# Edits to an antibody Fv against a bacterial tetraphosphatase: supplementary note

Target, the asymmetrical Bis(5'-nucleosyl)-tetraphosphatase from an unclassified Candidatus Peregrinibacteria: MSLILKTIGAILYRIENNQILYLLLQYPDKAWGFPKGIQDTGETFEQTAKREIWEETGIKKLELDTNHKFEFDYFCFYDGIKHHKFATLFLAKTEDKKVKISHEHLNFEWLNFEDALQKLTYDNNKRILKQAQEIIDKEKLGQ

Starting antibody Fv, heavy-chain then light-chain variable domain: VH: EVQLVESGGGLVQPGGSLRLSCAASGFDIERFRISWVRQAPGKGLEWVASIRLFTKLIDYADSVKGRFTISADTSKNTAYLQMNSLRAEDTAVYYCARMRGKSPDDYLWGQGTLVTVSS VL: DIQMTQSPSSLSASVGDRVTITCRASQDVEVRLAWYQQKPGKAPKLLIYSTALLKSGVPSRFSGSGSGTDFTLTISSLQPEDFATYYCQQSESVPLTFGQGTKVEIK

Here is the predicted structure of the unmutated complex.
Amino acid sequence: MSLILKTIGAILYRIENNQILYLLLQYPDKAWGFPKGIQDTGETFEQTAKREIWEETGIKKLELDTNHKFEFDYFCFYDGIKHHKFATLFLAKTEDKKVKISHEHLNFEWLNFEDALQKLTYDNNKRILKQAQEIIDKEKLGQ
Amino acid sequence: EVQLVESGGGLVQPGGSLRLSCAASGFDIERFRISWVRQAPGKGLEWVASIRLFTKLIDYADSVKGRFTISADTSKNTAYLQMNSLRAEDTAVYYCARMRGKSPDDYLWGQGTLVTVSS
Amino acid sequence: DIQMTQSPSSLSASVGDRVTITCRASQDVEVRLAWYQQKPGKAPKLLIYSTALLKSGVPSRFSGSGSGTDFTLTISSLQPEDFATYYCQQSESVPLTFGQGTKVEIK
Repeated sequence: MSLILKTIGAILYRIENNQILYLLLQYPDKAWGFPKGIQDTGETFEQTAKREIWEETGIKKLELDTNHKFEFDYFCFYDGIKHHKFATLFLAKTEDKKVKISHEHLNFEWLNFEDALQKLTYDNNKRILKQAQEIIDKEKLGQ
Repeated sequence: EVQLVESGGGLVQPGGSLRLSCAASGFDIERFRISWVRQAPGKGLEWVASIRLFTKLIDYADSVKGRFTISADTSKNTAYLQMNSLRAEDTAVYYCARMRGKSPDDYLWGQGTLVTVSS
Repeated sequence: DIQMTQSPSSLSASVGDRVTITCRASQDVEVRLAWYQQKPGKAPKLLIYSTALLKSGVPSRFSGSGSGTDFTLTISSLQPEDFATYYCQQSESVPLTFGQGTKVEIK
């Protein structure tokens, strides 16, 4: 008796003064993570990612990196019901720093890698942040 | 203050046209999927059309495709249903609804507007 | 198109009864199944989404279960305010079809 849920979102970052800053959101259970949500009927994964970022953060302008996807699954409980969640996150870059969180979230922060790694609640998110940092660093060195 | 208010219903002859409006307050319609759902007298619910402005997705039920057009004006925070070539079977209460599969608190329905197609 | 078939079409019950309504999809809808309650002259009201998750403020006597093609709404102890018509709706694919409804009447 578990609900299988698919959720799509992004590791959203911006660059300020040569520093990579990641956007983290605080969810109602106080956990910190990346913006993500459930696909609407008829959407592609890319459309879902862009829409979820916009709905949860107010950010419309971003570059979605369709070449890099981070996939993981996990179990959680909500109202005594076991959930099996399958997450897909894209890497996404924005030039915007202004955030309007939805009323469903408690807080947000723009954080450098080390602070974001410490702030993230779950190990799966920490692992993919490390992978994202490596990709961004490699792309910067190739510039 | 979050609400949806439908208007534009009335009596119309077969083959005629009507435009329904769905005025939203307390939220931006661009942030949500806006749908029209109709209910014929004594009958069940039938989804008619949806618009998702941000992702530019528009969908219609087969029964209205080619005759009805859903649209929205973000400057007026209002969605519309243009109904052309109306038939007797289009007689129904038309509800405007904010629907998402993500969160139950995002579900919101208007009170409906009656469209009667009769000679 | 995915057709949604509810059973029964109507039922009579007394306050305190356990009521079960079923909804069958013609194709797999995974967990994208919602239940609505509608009273005469009113817009539908969401009760349950994603098969089993209660909308905030909905009494715990309402529960949902199922997956794939077979779904159930249960009212564990019917209350006077529960006499209404109930609809299921799938949102796996367009068109977003509803079941034909189940009218729950007082005996």

Residues were numbered sequentially along each chain shown. Structures and outcomes alike were computed; no affinity was measured.

## The site

The starting heavy-chain was modelled over a charged target helix carrying Lys50, Arg51, Glu52, Trp54 and Glu55. Its CDR-H1 and CDR-H2 supplied Arg31, Arg52 and Phe54 there, while Thr55 and Leu57 met the neighbouring loop at target Gly42 and Glu43. The light-chain lay against target Leu3, on a strand, and the loop at target Gln39 to Thr41. Each mutant below was compared with the best design so far.

## Heavy-chain R33T and D106Y

Heavy-chain Arg33, in CDR-H1, used its side chain to hydrogen-bond the backbone of target Thr41. Asp106, in CDR-H3, sat near target Glu104, a like charge. The double mutant was predicted to weaken binding greatly, and the starting design was kept. No reliable contacts could be modelled for either new residue. Losing the long, charged Arg33 may have contributed, but the edits were not separated.

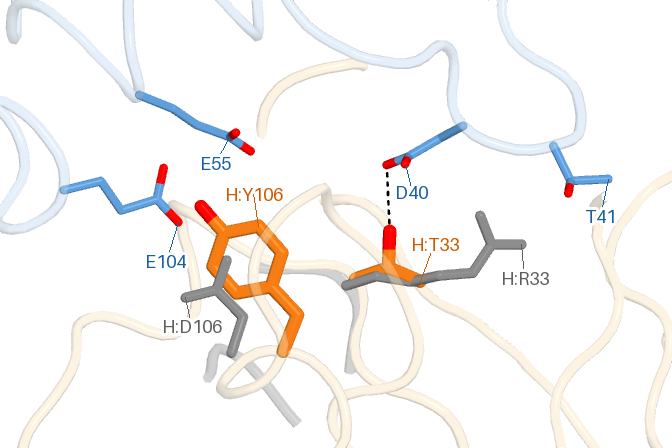
Heavy-chain R33T and D106Y, with the old side chains in gray, the new ones in orange and target Asp40, Thr41, Glu55 and Glu104 in blue. In every panel, a dashed line is a polar contact in that particular model; the text goes by what most predictions agree on, which may be fewer bonds.

## Heavy-chain F54W and light-chain A52W

Heavy-chain Phe54, in CDR-H2, packed against target Lys50, Arg51, Trp54 and Lys60. Light-chain Ala52, in CDR-L2, touched target Leu3. Together the edits were predicted to weaken binding by a large margin, so neither was carried forward. Heavy-chain Trp54 kept only target Lys50 and Trp54, light-chain Trp52 moved to target Tyr78, and the whole pose shifted. Two bulkier side chains probably fitted poorly, though which mattered more is unknown.

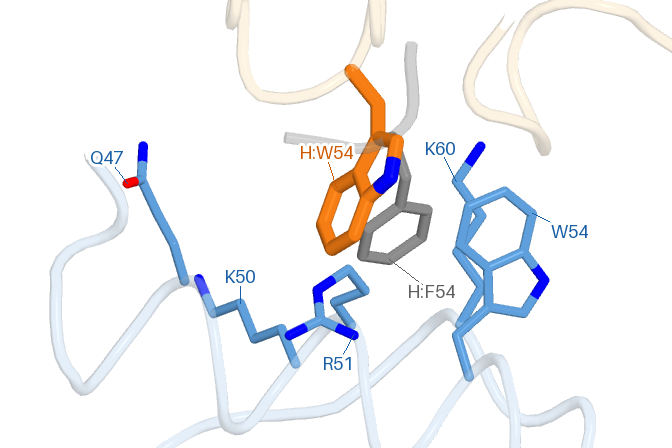
Heavy-chain F54W beside target Gln47, Lys50, Arg51, Trp54 and Lys60.

## Light-chain A52V and E92Q

Light-chain Ala52 again started against target Leu3, while Glu92, in CDR-L3, made only marginal contact with target Thr41. This mutant was predicted to strengthen binding, and both edits were carried forward. Val52 packed against target Ile81, and Gln92 stayed marginal. A somewhat larger nonpolar side chain plausibly suited this greasy patch, but a contribution from E92Q cannot be excluded.

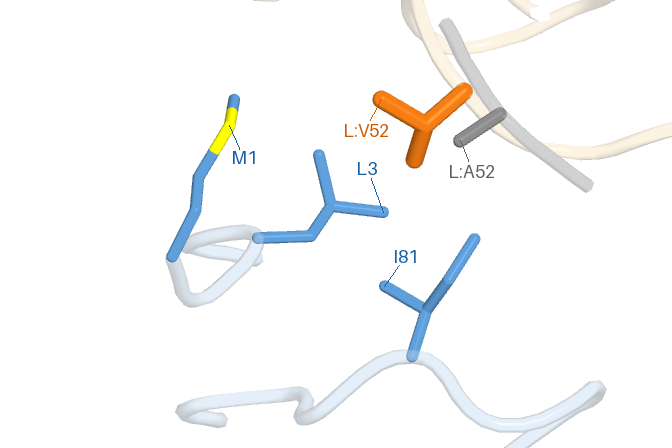
Light-chain A52V near target Met1, Leu3 and Ile81.

## Heavy-chain D28Y and light-chain L96G

Heavy-chain Asp28, in CDR-H1, had no lasting contact with the target, and light-chain Leu96, in CDR-L3, only grazed target Thr41. The pair was predicted to weaken binding greatly, leaving the best design so far in place. Tyr28 found no partner, Gly96 lost the slight touch on Thr41, and light-chain Val52 left target Ile81. Heavy-chain Arg100 did gain a salt bridge with target Asp40. Glycine's missing side chain may explain part of the loss.

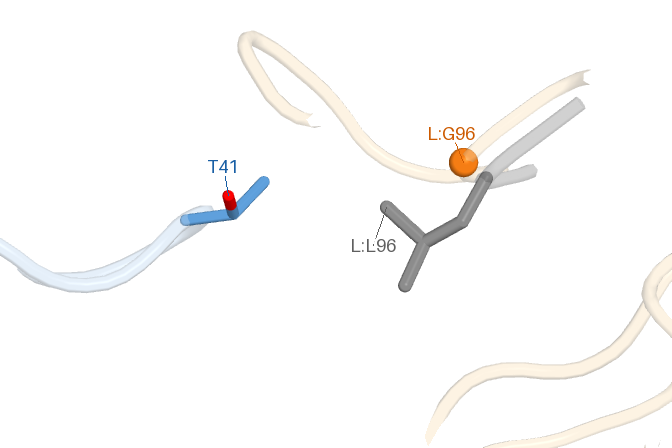
Light-chain L96G at target Thr41.

## Light-chain V52T and L53G

Both edits fell in CDR-L2, where Val52 packed on target Ile81 and Leu53 on target Leu3. Binding was predicted to weaken by a large margin, and the mutant was dropped. Its contacts could not be modelled reliably. Both changes cut nonpolar surface facing nonpolar target residues, a likely but unseparated cause.

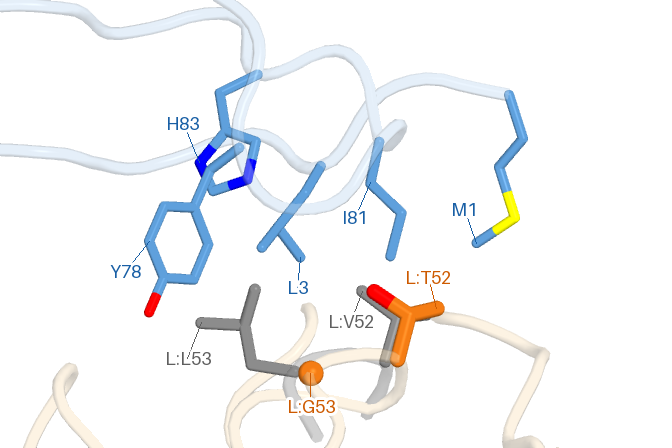
Light-chain V52T and L53G, laid onto the earlier design's pose, near target Met1, Leu3, Tyr78, Ile81 and His83.

## Heavy-chain R31G, R52K and F54I with light-chain L96G

Heavy-chain Arg31 packed on target Trp54 and Glu55 and hydrogen-bonded the backbone of Glu55. Arg52 formed salt bridges with target Asp40 and Glu55, and Phe54 covered target Lys50, Arg51, Trp54 and Lys60. Light-chain Leu96 only grazed target Thr41. The four edits together were predicted to weaken binding greatly, and none was kept. The modelled pose was too uncertain to show new contacts. Much side-chain surface and one positive charge had gone, but no single edit can be blamed.

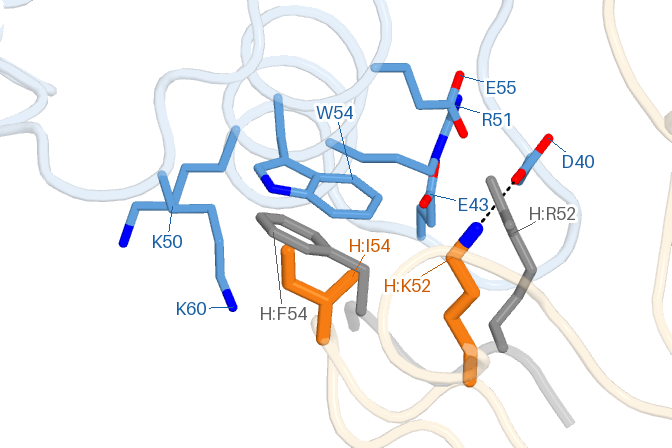
Heavy-chain R52K and F54I among target Asp40, Glu43, Lys50, Arg51, Trp54, Glu55 and Lys60.

## Heavy-chain D28E, R31Y and F54Y with light-chain L53M

Here heavy-chain Arg31 and Phe54, with the helix contacts just described, both became tyrosine. Asp28, which had no steady contact, became glutamate, and light-chain Leu53, packed on target Leu3, became methionine. This mutant too was predicted to weaken binding by a large margin, and the best design so far stood. No dependable contacts emerged. Loss of Arg31's positive charge beside target Glu55 is one possible reason among several.

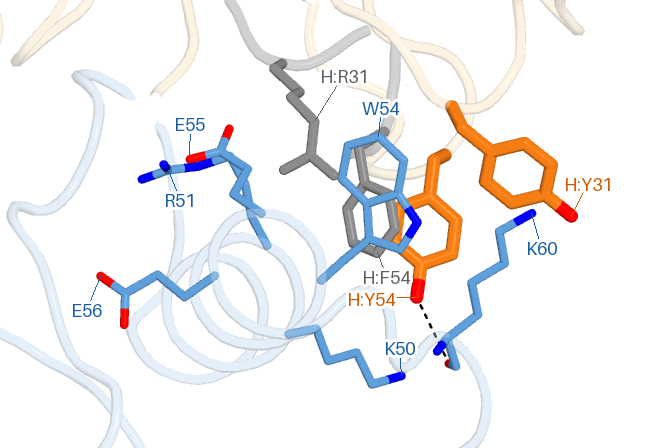
Heavy-chain F54Y and R31Y near target Lys50, Arg51, Trp54, Glu55, Glu56 and Lys60.

## Heavy-chain R31G and R52K

This smaller combination altered only the two arginines, Arg31 against target Trp54 and Glu55, and Arg52 bridging target Asp40 and Glu55. Even so, it was predicted to weaken binding greatly and was not carried forward. Its pose was again unreliable. The result shows that Phe54 need not change for a large loss, but does not divide the blame between the arginines.

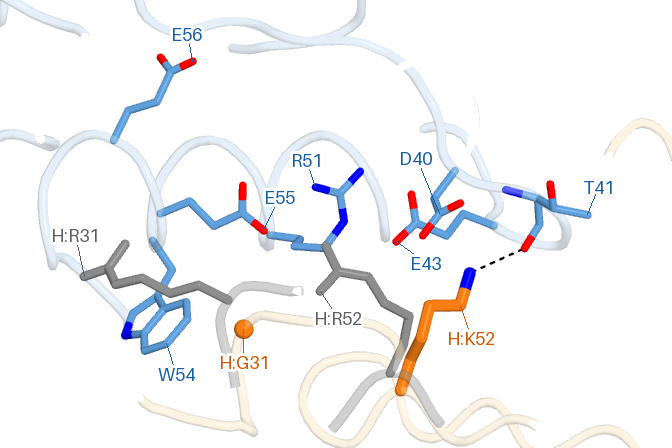
Heavy-chain R52K and R31G near target Asp40, Thr41, Glu43, Arg51, Trp54, Glu55 and Glu56.

## Heavy-chain R52K and light-chain L53Y

Heavy-chain Arg52 still held its salt bridges to target Asp40 and Glu55, and light-chain Leu53 its packing on target Leu3. The mutant was predicted to weaken binding by a large margin, so the earlier residues stayed. Light-chain Tyr53 actually gained contacts, packing on target Leu3, Tyr78 and His83 and hydrogen-bonding His83. Heavy-chain Lys52, however, reached only the backbone of target Thr41, and Arg33 lost its own bond there. Lysine kept the charge but not the salt bridges, which may have outweighed the gains.

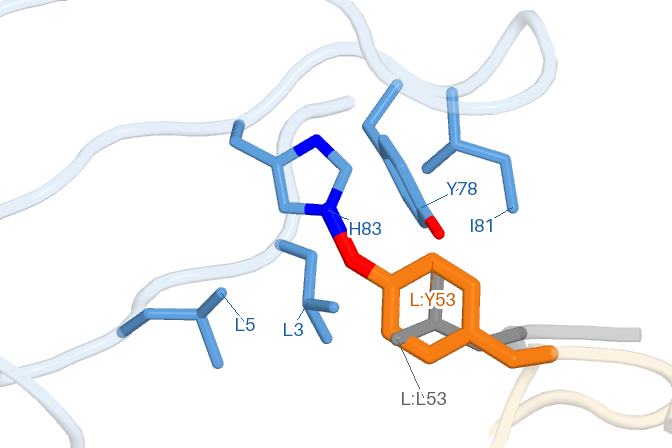
Light-chain L53Y near target Leu3, Leu5, Tyr78, Ile81 and His83.

## Heavy-chain F54Y and D106I

Heavy-chain Phe54 packed across target Lys50, Arg51, Trp54 and Lys60, while Asp106 remained near the like charge of target Glu104. Binding was predicted to weaken greatly, and both edits were set aside. No trustworthy contacts could be modelled. Tyrosine adds a polar group to an otherwise similar ring, which may suit this packing less well, but D106I clouds the comparison.

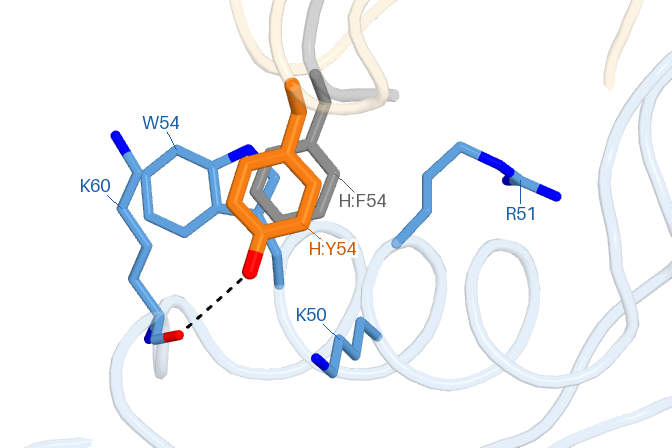
Heavy-chain F54Y beside target Lys50, Arg51, Trp54 and Lys60.

## Heavy-chain S103D and P104Y

Neither Ser103 nor Pro104, both in CDR-H3, had a steady contact with the target. The double mutant was predicted to strengthen binding and became the best design so far. Yet Asp103 lay near target Glu52, a like charge, and Tyr104 only brushed target Tyr78. These contacts do not explain the improvement.

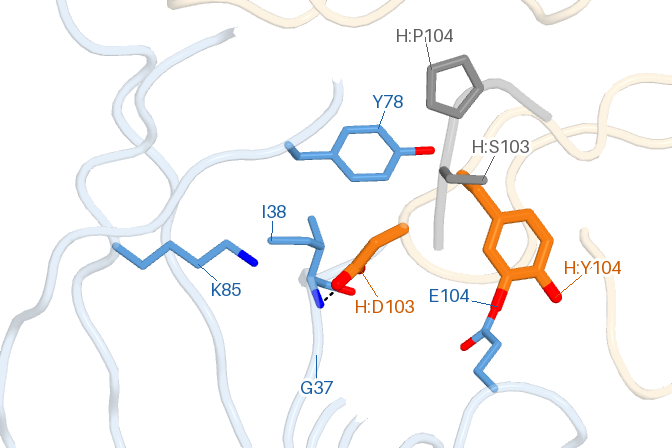
Heavy-chain S103D and P104Y near target Gly37, Ile38, Tyr78, Lys85 and Glu104.

## Light-chain Y49H and V52A

Light-chain Tyr49, a framework residue, made slight contact with target Tyr78, and Val52 packed on target Ile81. The mutant was predicted to leave binding about unchanged, and was not adopted. His49 touched nothing steadily, while Ala52 packed on target Met1. Alanine is smaller than valine but still nonpolar, which may be why it was tolerated here.

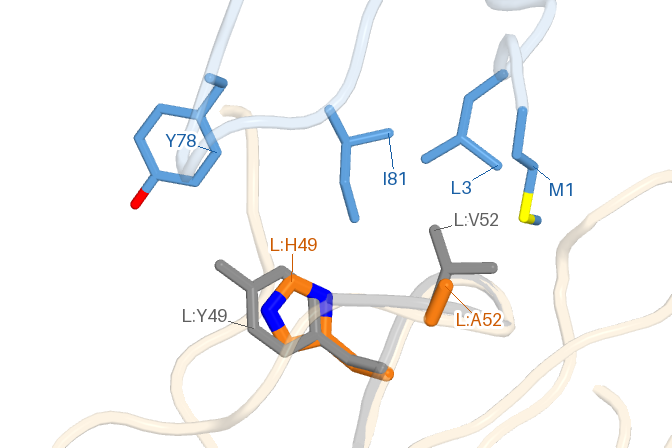
Light-chain V52A and Y49H near target Met1, Leu3, Tyr78 and Ile81.

## Heavy-chain R100Y and light-chain S91L

Heavy-chain Arg100, in CDR-H3, packed on target Asp40. Light-chain Ser91, in CDR-L3, hydrogen-bonded target Thr41 through its own backbone. Predicted binding barely moved, and the best design so far was retained. Tyr100 still packed on Asp40, and Leu91 kept the backbone bond, which plausibly depends little on the side chain. Light-chain Val52 lost its contact with target Ile81.

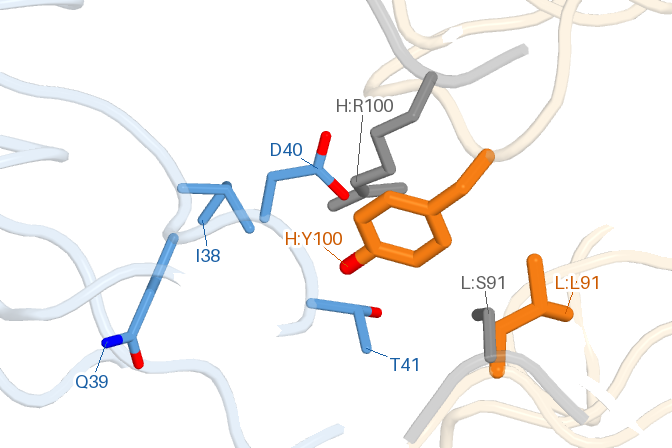
Heavy-chain R100Y and light-chain S91L near target Ile38, Gln39, Asp40 and Thr41.

## Heavy-chain M99Y and G101P with light-chain V94L and L96F

Heavy-chain Met99 and Gly101, in CDR-H3, had no steady target contact. In light-chain CDR-L3, Val94 grazed target Thr41 and Leu96 packed on it. The four edits were predicted to strengthen binding, and all were carried forward. Pro101 now packed on target Ile38 and Asp40, Leu94 and Phe96 both packed on Thr41, and Tyr99 made marginal contact with Asp40. Added nonpolar surface is a reasonable explanation, though the edits' shares are unknown.

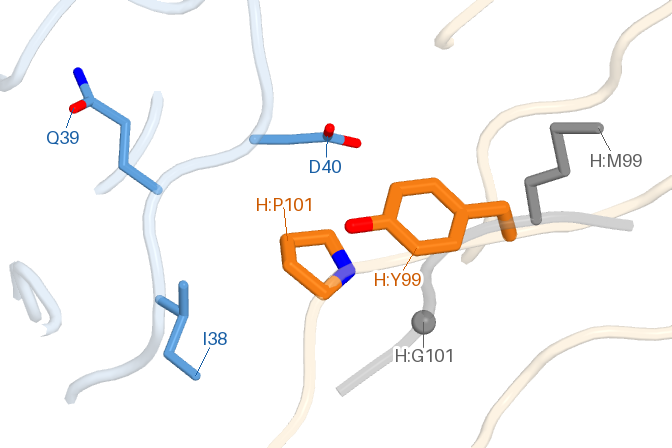
Heavy-chain G101P and M99Y near target Ile38, Gln39 and Asp40, with the old binder laid onto the new pose.

## Heavy-chain E30V, R100T and D103Y with light-chain L94Y

Three heavy-chain residues held salt bridges: Glu30 with target Lys60, Arg100 with target Glu55, and Asp103 with target Lys85. Asp103 also hydrogen-bonded target His83, and light-chain Leu94 packed on target Thr41. The mutant was predicted to weaken binding, plainly though less drastically than many others, and was rejected. Val30 kept only target Trp54, Thr100 touched nothing steadily, and Tyr103 kept only target Tyr78. Light-chain Tyr94 still packed on Thr41. Losing three charged pairs probably hurt, but their separate costs are unresolved.

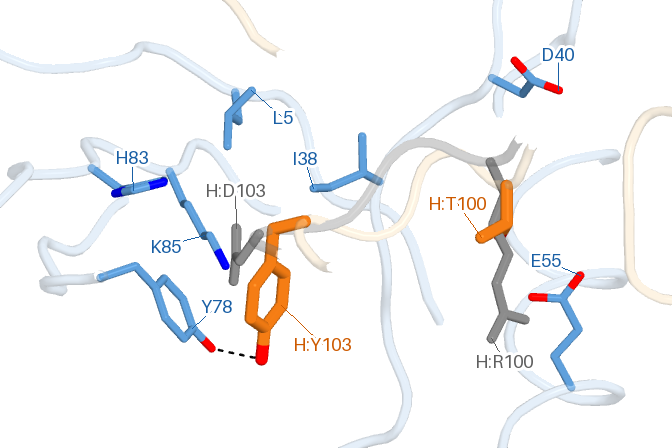
Heavy-chain D103Y and R100T near target Leu5, Ile38, Asp40, Glu55, Tyr78, His83 and Lys85.

## The final design

The overall best carried heavy-chain M99Y, G101P, S103D and P104Y and light-chain A52V, E92Q, V94L and L96F. It was predicted to bind far more strongly than the starting design.

Final antibody Fv, heavy-chain then light-chain variable domain: VH: EVQLVESGGGLVQPGGSLRLSCAASGFDIERFRISWVRQAPGKGLEWVASIRLFTKLIDYADSVKGRFTISADTSKNTAYLQMNSLRAEDTAVYYCARYRPKDYDDYLWGQGTLVTVSS VL: DIQMTQSPSSLSASVGDRVTITCRASQDVEVRLAWYQQKPGKAPKLLIYSTVLLKSGVPSRFSGSGSGTDFTLTISSLQPEDFATYYCQQSQSLPFTFGQGTKVEIK

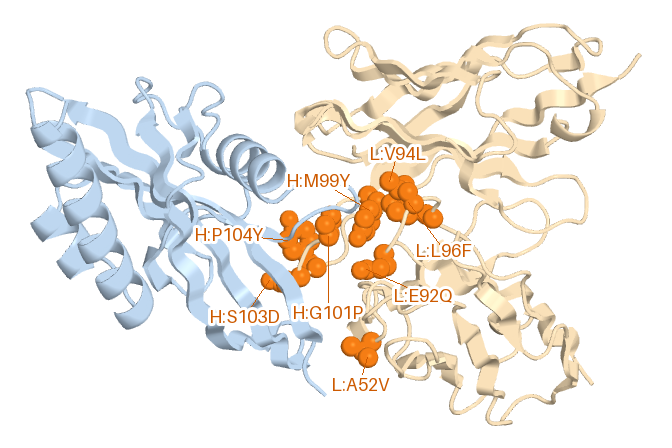
The whole final complex, with the target in pale blue, the binder in pale orange and side chains that differ from the start as orange spheres.

## What this target wants from a binder

The predictions favored keeping heavy-chain Arg31 and Arg52 against the target helix and its acidic neighbours. No mutant that changed either held up, and lysine was a poor stand-in at position 52, although other edits always came along. Arg33, which reached the target's Asp40 and Thr41, also looked worth keeping, on the evidence of one paired mutant. At heavy-chain position 54 they favored phenylalanine: tryptophan, tyrosine and isoleucine all appeared in much weaker mutants, never alone.

In CDR-H3, the favored pattern was proline at 101 against target Ile38 and Asp40, aspartate at 103 near target His83 and Lys85, and tyrosine at 104 near target Tyr78 and Glu104. Position 100 seemed more forgiving, since tyrosine passed without clear cost, while threonine appeared only in a weakened group.

On the light-chain, the predictions favored a modest nonpolar residue at 52, with valine or alanine serving better than threonine or tryptophan, and leucine at 53. They also favored nonpolar side chains at 94 and 96 over target Thr41, and glycine at 96 is best avoided. Most edits were tested in company, so these are preferences to test singly, not settled rules.